# Side chains at the interface of a FliJ minibinder

The surface this binder covers is a helical face of the flagellar protein FliJ from a Latescibacteria bacterium. It is rich in tyrosines, with leucines and alanines among them and glutamates and arginines nearby.

Target sequence: MRAFRFKLERVLQVRRLQEDLQREAFWKAQRDLDDAKEYLRALQEEFVKYKELLRSRRSGEAEAHEVLSYERYLDYLHTAIERQRQVVDRLRAQLEEHRRALHEAVRKRQVLERLKERQEDAYRRYKNKVFQNFLDEVGSRTDLRREDICGM

The starting binder has 70 residues in three helices: MREELIRRIEAEFREALAREGSSFDPIRFFRRFQRILDEEGAGPEEQEELFPEALREFFELRRRARRAAR

This is the structural model for those sequences.
Amino acid sequence: MRAFRFKLERVLQVRRLQEDLQREAFWKAQRDLDDAKEYLRALQEEFVKYKELLRSRRSGEAEAHEVLSYERYLDYLHTAIERQRQVVDRLRAQLEEHRRALHEAVRKRQVLERLKERQEDAYRRYKNKVFQNFLDEVGSRTDLRREDICGM
Amino acid sequence: MREELIRRIEAEFREALAREGSSFDPIRFFRRFQRILDEEGAGPEEQEELFPEALREFFELRRRARRAAR
Repeated sequence: MRAFRFKLERVLQVRRLQEDLQREAFWKAQRDLDDAKEYLRALQEEFVKYKELLRSRRSGEAEAHEVLSYERYLDYLHTAIERQRQVVDRLRAQLEEHRRALHEAVRKRQVLERLKERQEDAYRRYKNKVFQNFLDEVGSRTDLRREDICGM
Repeated sequence: MREELIRRIEAEFREALAREGSSFDPIRFFRRFQRILDEEGAGPEEQEELFPEALREFFELRRRARRAAR
């Protein structure tokens, strides 16, 4: 009697590979988003810091060229913050796309895993039945196929 | 090129940090950044495109310096 063989084994292997690729893409997208959010936070902290420093300089005896330099830096930070917000939003959307793709890849692999399990169980039941029929025939012992070919 | 400009900016930051320590002023760094771009012939639009990258490099260098000081 041959060992169990799942006819869709190659398709299952392809789905496992697809799931692994999507899982890696999801992890990368998560890391990219986390890095982008960290930089946005750093820019925002710098902006708050230098906005307060500018306020202090204006109420003191700071020269006009110094005040202008602070204002230029804050303008650069503001531009960088707005651009980084767009980056974060784009990466968040990409993460959601990868999350959905991963979930779909998992679902497709699970369908075939459950089908393989059902076929293995059916094969095991069939194999046990064949073995039990063999045991019943040996126990009842019809010598030599003396063979009353029943009917036929 | 772009890589050479960033490398030069890194060198300027490291020198300023070594010389000035805790009194290092990022406002002076960004004036130097602007001067470097003018010397290399970068126009206003190129400078606007490069500022976010240079700012990111500055933040990264400062982060590494703070970790090394621990």

All structures and effects described here come from computation, not from experiment. Each step mutates the running best, initially the starting binder, which the model cannot place on the target with confidence.

Step 1. If the binder takes on Gln34 to Asp, its predicted engagement with the target will likely be impaired. The mutation puts a shorter, negatively charged side chain in helix 2. Neither version docks reliably, so no contact accounts for the decline.

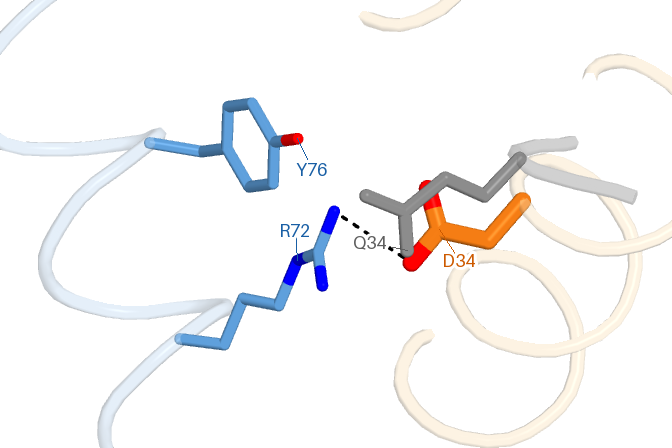
Gln34 to Asp near target Arg72 and Tyr76, with the old side chain gray, the new one orange and target residues blue. The close-ups each come from a single predicted structure, whose polar contacts are dashed; some don't hold up in repeat predictions, and the text doesn't count them.

Step 2. With Phe30 to Trp and Glu48 to Leu, the computed affinity seems lower than that of the running best. A ring grows in helix 2 and a charge disappears from helix 3. The placement stays uncertain, and neither mutation can be singled out.

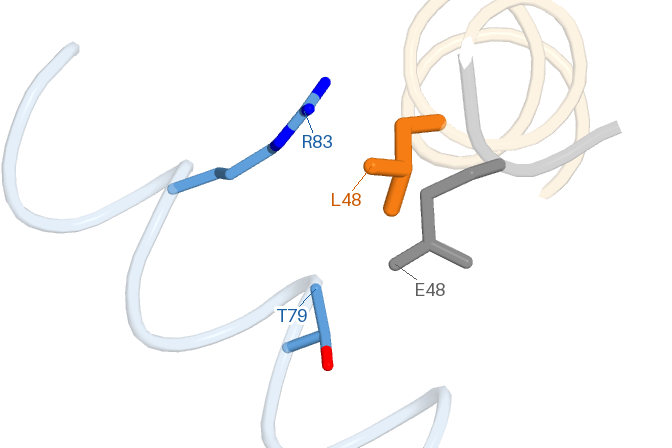
Glu48 to Leu, with target Thr79 and Arg83.

Step 3. The variant with Gln34 to Thr and Glu48 to Asp is expected to be less able to bind the target. Both side chains shorten while staying polar, and there is still no dependable complex to interpret.

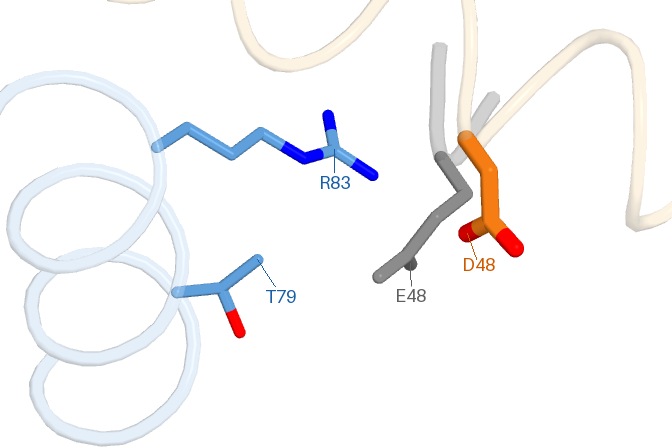
Glu48 to Asp beside target Thr79 and Arg83.

Step 4. Against the running best, Leu55 to Met is predicted to make a poorer binder. A more flexible hydrophobic chain replaces a branched one in helix 3, but the docking remains too uncertain to show why that hurts.

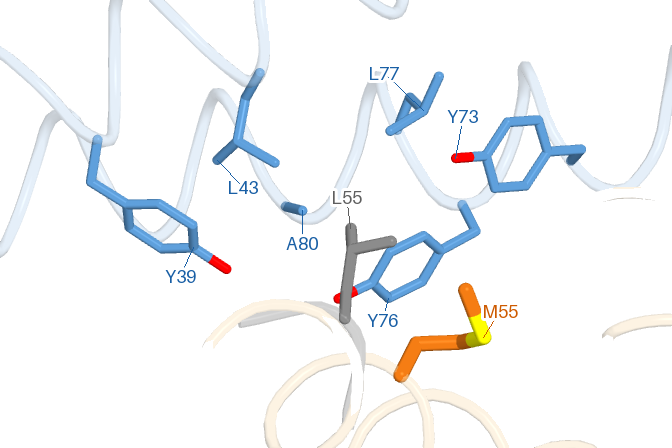
Leu55 to Met among target Tyr39, Leu43, Tyr73, Tyr76, Leu77 and Ala80.

Step 5. Per the model, Arg63 to Lys probably enhances recognition of the target. The binder now settles into a defined position, with Lys63, late in helix 3, forming a salt bridge to target Glu38. A positive charge suits that acidic partner, though arginine is positive too, so the bridge alone does not explain the preference. This variant becomes the running best.

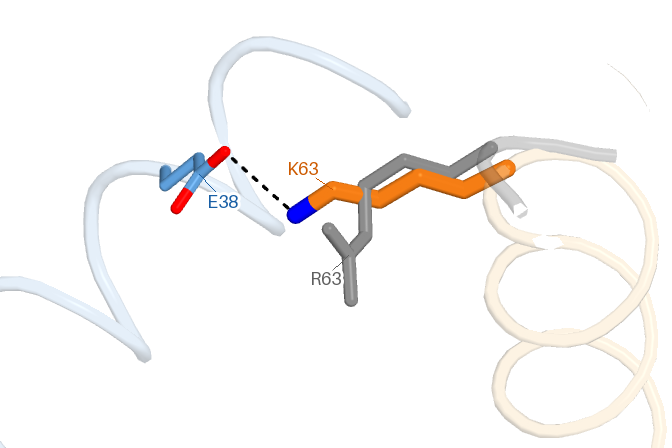
Arg63 to Lys, with target Glu38.

Step 6. If the binder takes on Arg56 to Gln and Lys63 to Asn, its modelled engagement will likely be impaired. In the running best, Arg56 lies against target Tyr39 and makes a backbone hydrogen bond to it, while Lys63 pairs with target Glu38. The variant no longer docks reliably. Both helix 3 replacements are shorter and neutral, so lost reach or lost charge at either site could be responsible.

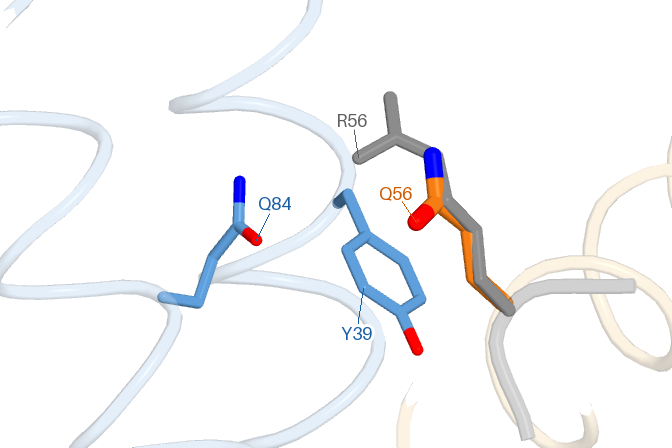
Arg56 to Gln, laid onto the earlier pose, with target Tyr39 and Gln84.

Step 7. With Phe30 to Ile and Phe59 to Ala, predicted affinity appears lower than that of the running best. Binder Phe30 rests on target Tyr73 and Tyr76, and binder Phe59, in helix 3, nestles among target Tyr39, Ala42, Leu43, Glu46 and Leu77. With both rings gone, the placement becomes uncertain, plausibly because too little hydrophobic surface is buried.

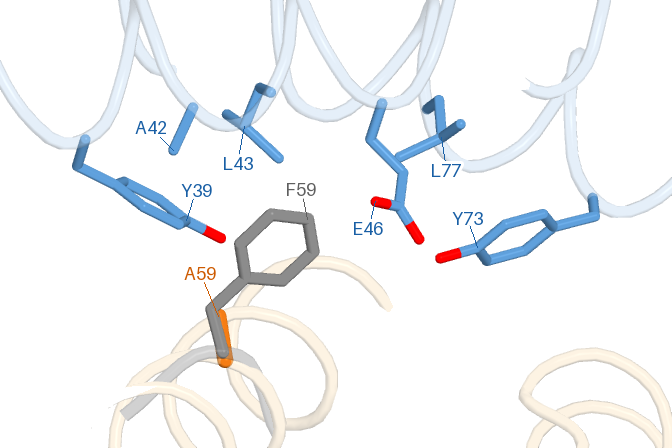
Phe59 to Ala, laid onto the earlier pose, with target Tyr39, Ala42, Leu43, Glu46, Tyr73 and Leu77.

Step 8. The variant with Pro26 to Tyr and Phe59 to Leu is computed to be less able to bind. The compact Pro26, in helix 2, fits against target Tyr50 and Tyr73, where a tyrosine may be too bulky. Leucine keeps position 59 hydrophobic but fills less space. Either could explain why a defined complex is lost.

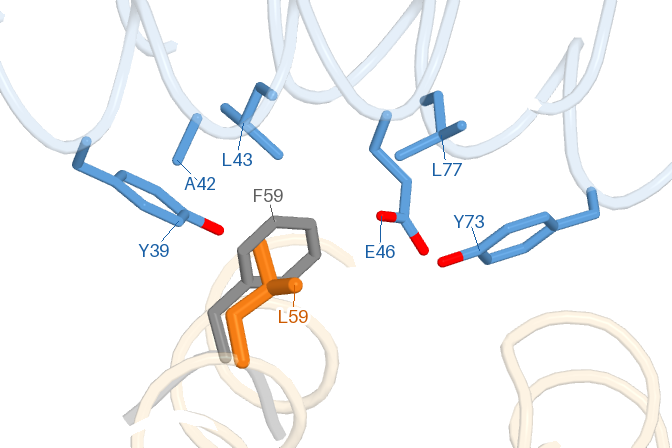
Phe59 to Leu, laid onto the earlier pose, with target Tyr39, Ala42, Leu43, Glu46, Tyr73 and Leu77.

Step 9. Against the running best, Phe30 to Tyr with Gln34 to Asn is predicted to give a poorer binder. Position 30 adds a hydroxyl where it meets target Tyr73 and Tyr76, and position 34 shortens the side chain that hydrogen bonds to target Tyr76. Docking becomes unreliable, perhaps because both mutations disturb the fit around that one tyrosine.

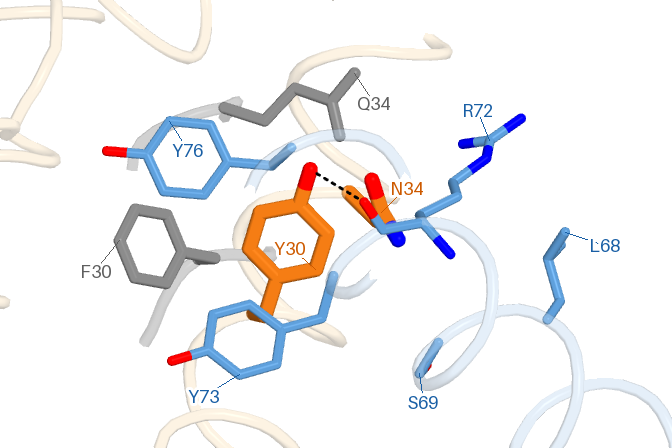
Phe30 to Tyr and Gln34 to Asn, with target Leu68, Ser69, Arg72, Tyr73 and Tyr76.

Step 10. Per the model, Ile27 to Leu probably impairs recognition. Ile27, in helix 2, sits among target Tyr50, Ser69, Tyr70 and Tyr73, whereas the leucine variant finds no dependable position. The two residues are equal in size and differ in where they branch, which suggests that shape matters here.

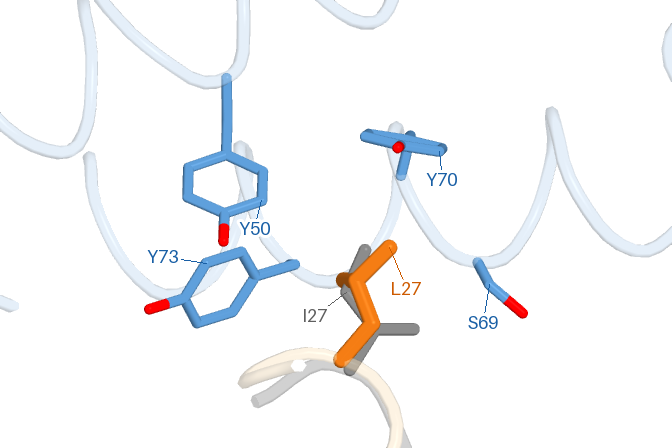
Ile27 to Leu among target Tyr50, Ser69, Tyr70 and Tyr73.

Step 11. If the binder takes on Pro52 to Tyr and Phe59 to Ile, its predicted engagement will likely be about preserved. In helix 3, Pro52 meets only target Arg83, while tyrosine also reaches target Tyr76, Thr79 and Ala80. Ile59 keeps target Tyr39, Ala42 and Glu46 but loses Leu43 and Leu77, and binder Arg62 comes close to the like charge of target Lys49. Gains and losses may cancel, and neither mutation is kept.

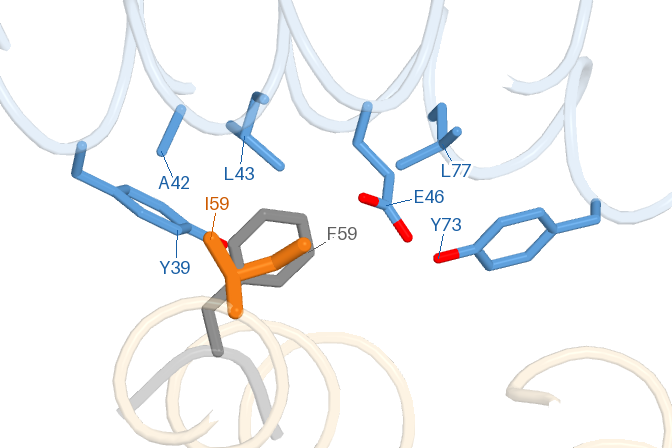
Phe59 to Ile, with target Tyr39, Ala42, Leu43, Glu46, Tyr73 and Leu77.

Step 12. The Ile27 to Val variant's computed affinity seems about the same as that of the running best. Valine still meets target Tyr50, Ser69, Tyr70 and Tyr73. Like isoleucine, and unlike leucine, it branches at the beta carbon, so that branch may matter more than length. The running best keeps Ile27.

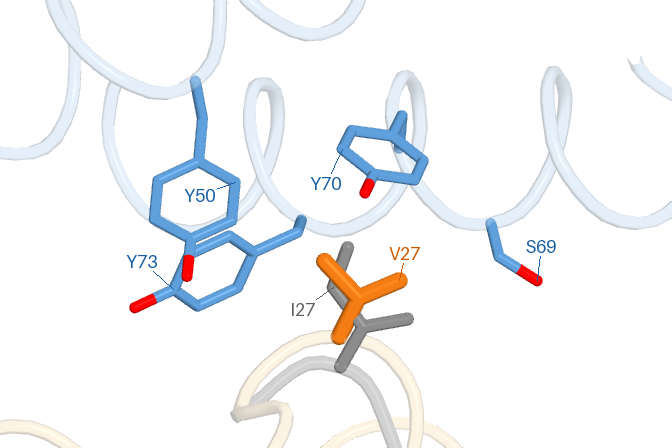
Ile27 to Val among target Tyr50, Ser69, Tyr70 and Tyr73.

Step 13. The variant with Glu49 to Asp and Phe59 to Asn is expected to be far less able to bind. Binder Glu49, in helix 3, only grazes target Arg83, whereas Phe59 fills a largely hydrophobic patch. The model can no longer place the binder. A small polar amide in that patch is the likelier cause, though this step does not isolate it.

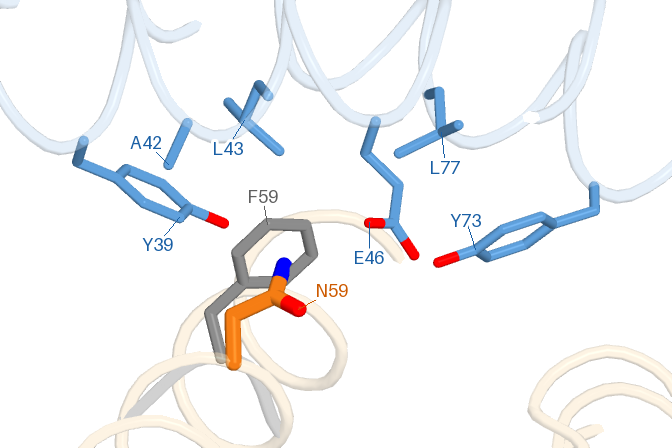
Phe59 to Asn, laid onto the earlier pose, with target Tyr39, Ala42, Leu43, Glu46, Tyr73 and Leu77.

Step 14. Against the running best, Arg62 to Phe is predicted to make a far poorer binder. Arg62, in helix 3, forms a salt bridge with target Glu46, which a neutral ring cannot do, and reliable docking disappears. As this mutation comes alone, it is good evidence that the charge pair helps hold the binder in place.

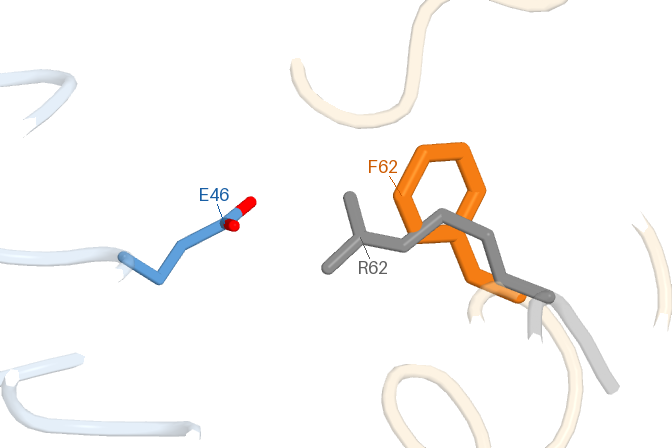
Arg62 to Phe, laid onto the earlier pose, with target Glu46.

Step 15. Per the model, Gln47 to Val with Glu48 to Lys probably enhances recognition greatly. Position 47, in helix 3, makes no lasting contact before or after, and position 48 goes from brushing target Arg83 to brushing target Tyr76 and Thr79. Elsewhere, binder Arg31 gains a backbone hydrogen bond to target Ser69, Gln34 meets target Leu68, and Pro44 meets target Arg72. Binder Pro26 leaves target Tyr50, and Leu55 leaves target Leu43. The slight local contacts cannot explain so large a gain, which may reflect a reseating of the binder. Both mutations enter the running best.

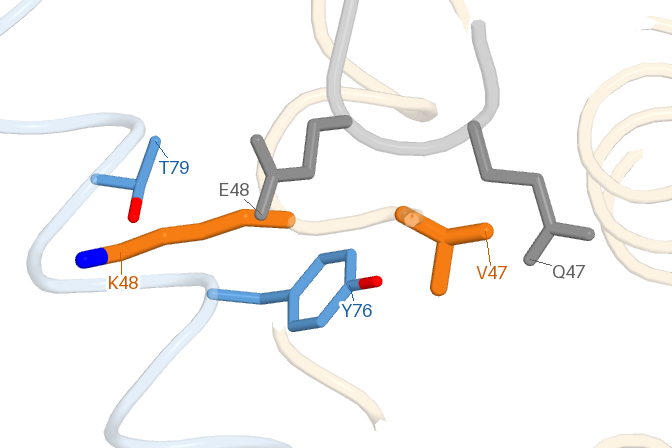
Gln47 to Val and Glu48 to Lys, with target Tyr76 and Thr79.

Step 16. If the binder takes on Arg7 to Glu and Phe51 to Ala, its modelled engagement will likely be enhanced. Position 7, in helix 1, stays off the interface, and position 51, in helix 3, touches target Tyr76 with either side chain. Binder Gln34 gains a hydrogen bond to target Tyr76, Glu49 gains a backbone hydrogen bond to target Arg83, and Pro52 reaches target Thr79. The new Arg31 and Leu68 contacts of step 15 go, as does one between binder Phe30 and target Arg72. Removing the ring may let helix 3 sit closer, but the two effects cannot be separated. Both mutations are carried forward.

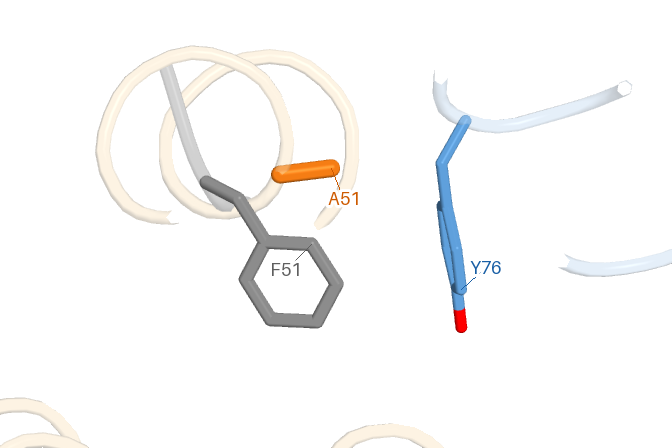
Phe51 to Ala beside target Tyr76.

Step 17. With Leu17 to Phe and Gln34 to Asp, predicted affinity appears about level with that of the running best. Position 17, in helix 1, makes no lasting contact either way. Asp34 keeps glutamine's contact with target Arg72 and hydrogen bond to target Tyr76, and adds a salt bridge to the former and packing against the latter. Binder Pro26 regains target Tyr50, but Lys63 loses its bridge to target Glu38, so one charge pair may simply offset another. Neither mutation is kept.

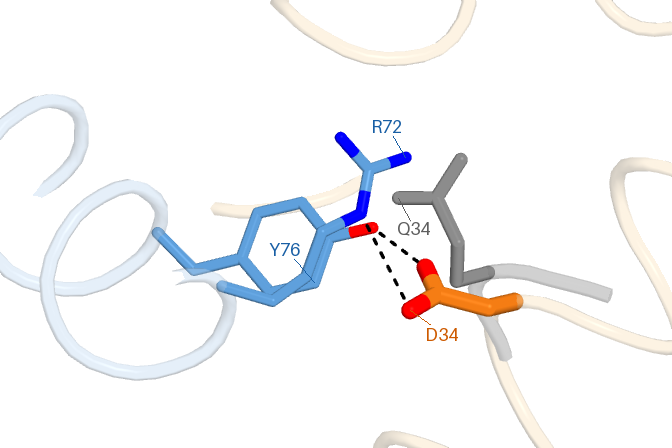
Gln34 to Asp, with target Arg72 and Tyr76.

Step 18. The variant with Ile27 to Val and Lys48 to Glu is computed to be far less able to bind. Val27 retains the three target tyrosines and adds target Ser69. Lys48 rests against target Thr79, whereas glutamate only skims it and target Arg83, and binder Pro52 loses Thr79 too. Since Val27 was tolerated in step 12, albeit in an earlier design, suspicion falls on Glu48.

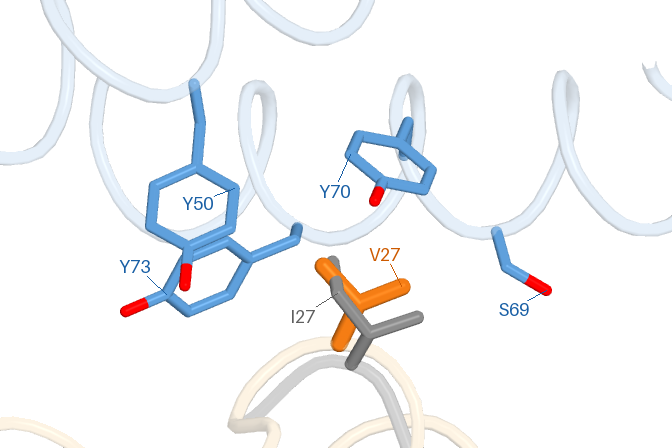
Ile27 to Val, with target Tyr50, Ser69, Tyr70 and Tyr73.

Step 19. Against the running best, Val47 to Asn with Lys48 to Arg is predicted to give a poorer binder. Val47 by now lies against target Tyr76, and asparagine trades that packing for a hydrogen bond. Arg48 keeps the charge but only brushes target Thr79 and Arg83. Binder Pro26 regains target Tyr50, while Pro52 again loses target Thr79. Looser packing there may be the cost, though either mutation could be responsible.

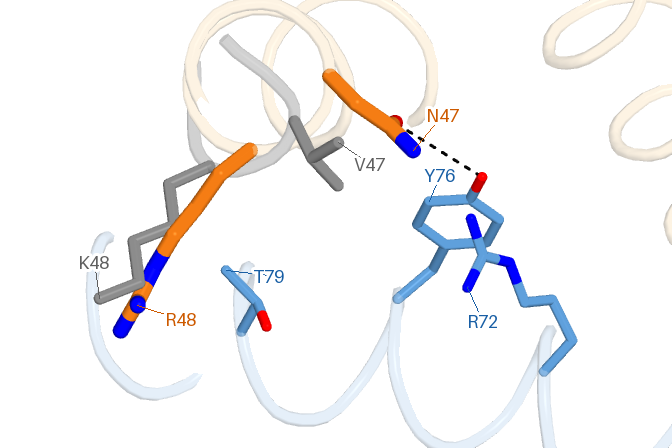
Val47 to Asn and Lys48 to Arg, with target Arg72, Tyr76 and Thr79.

The best design overall is that of step 16, carrying Arg7 to Glu, Gln47 to Val, Glu48 to Lys, Phe51 to Ala and Arg63 to Lys. It docks with confidence and is predicted to bind far better than the start.

Final sequence: MREELIERIEAEFREALAREGSSFDPIRFFRRFQRILDEEGAGPEEVKELAPEALREFFELRKRARRAAR

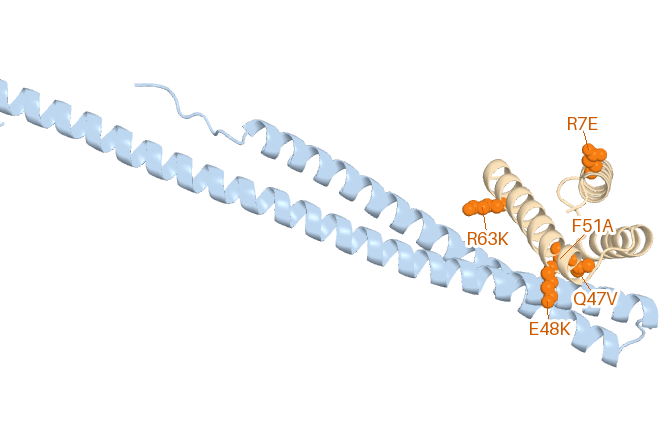
The final complex, with the target pale blue, the binder pale orange and side chains that differ from the start as orange spheres.

For this target, the predictions favor hydrophobic cover for the tyrosines. In helix 2, that means Pro26, a beta-branched residue at 27, and Phe30 and Phe33, spread over target Tyr50, Tyr70, Tyr73 and Tyr76, with Gln34 hydrogen bonding to Tyr76. In helix 3, binder Val47, a small Ala51 and Leu55 also surround target Tyr76, while Lys48 and Pro52 meet target Thr79. A large hydrophobic residue at binder position 59 covers the patch around target Tyr39 and Leu43, with binder Arg56 alongside. Positive charges, Arg62 and Lys63, pair with target Glu46 and Glu38.

The predictions argue most directly against leucine at binder position 27 and against replacing Arg62 with a neutral ring. On evidence from paired mutations, they also disfavor small or polar residues at 59 and an acidic residue at 48.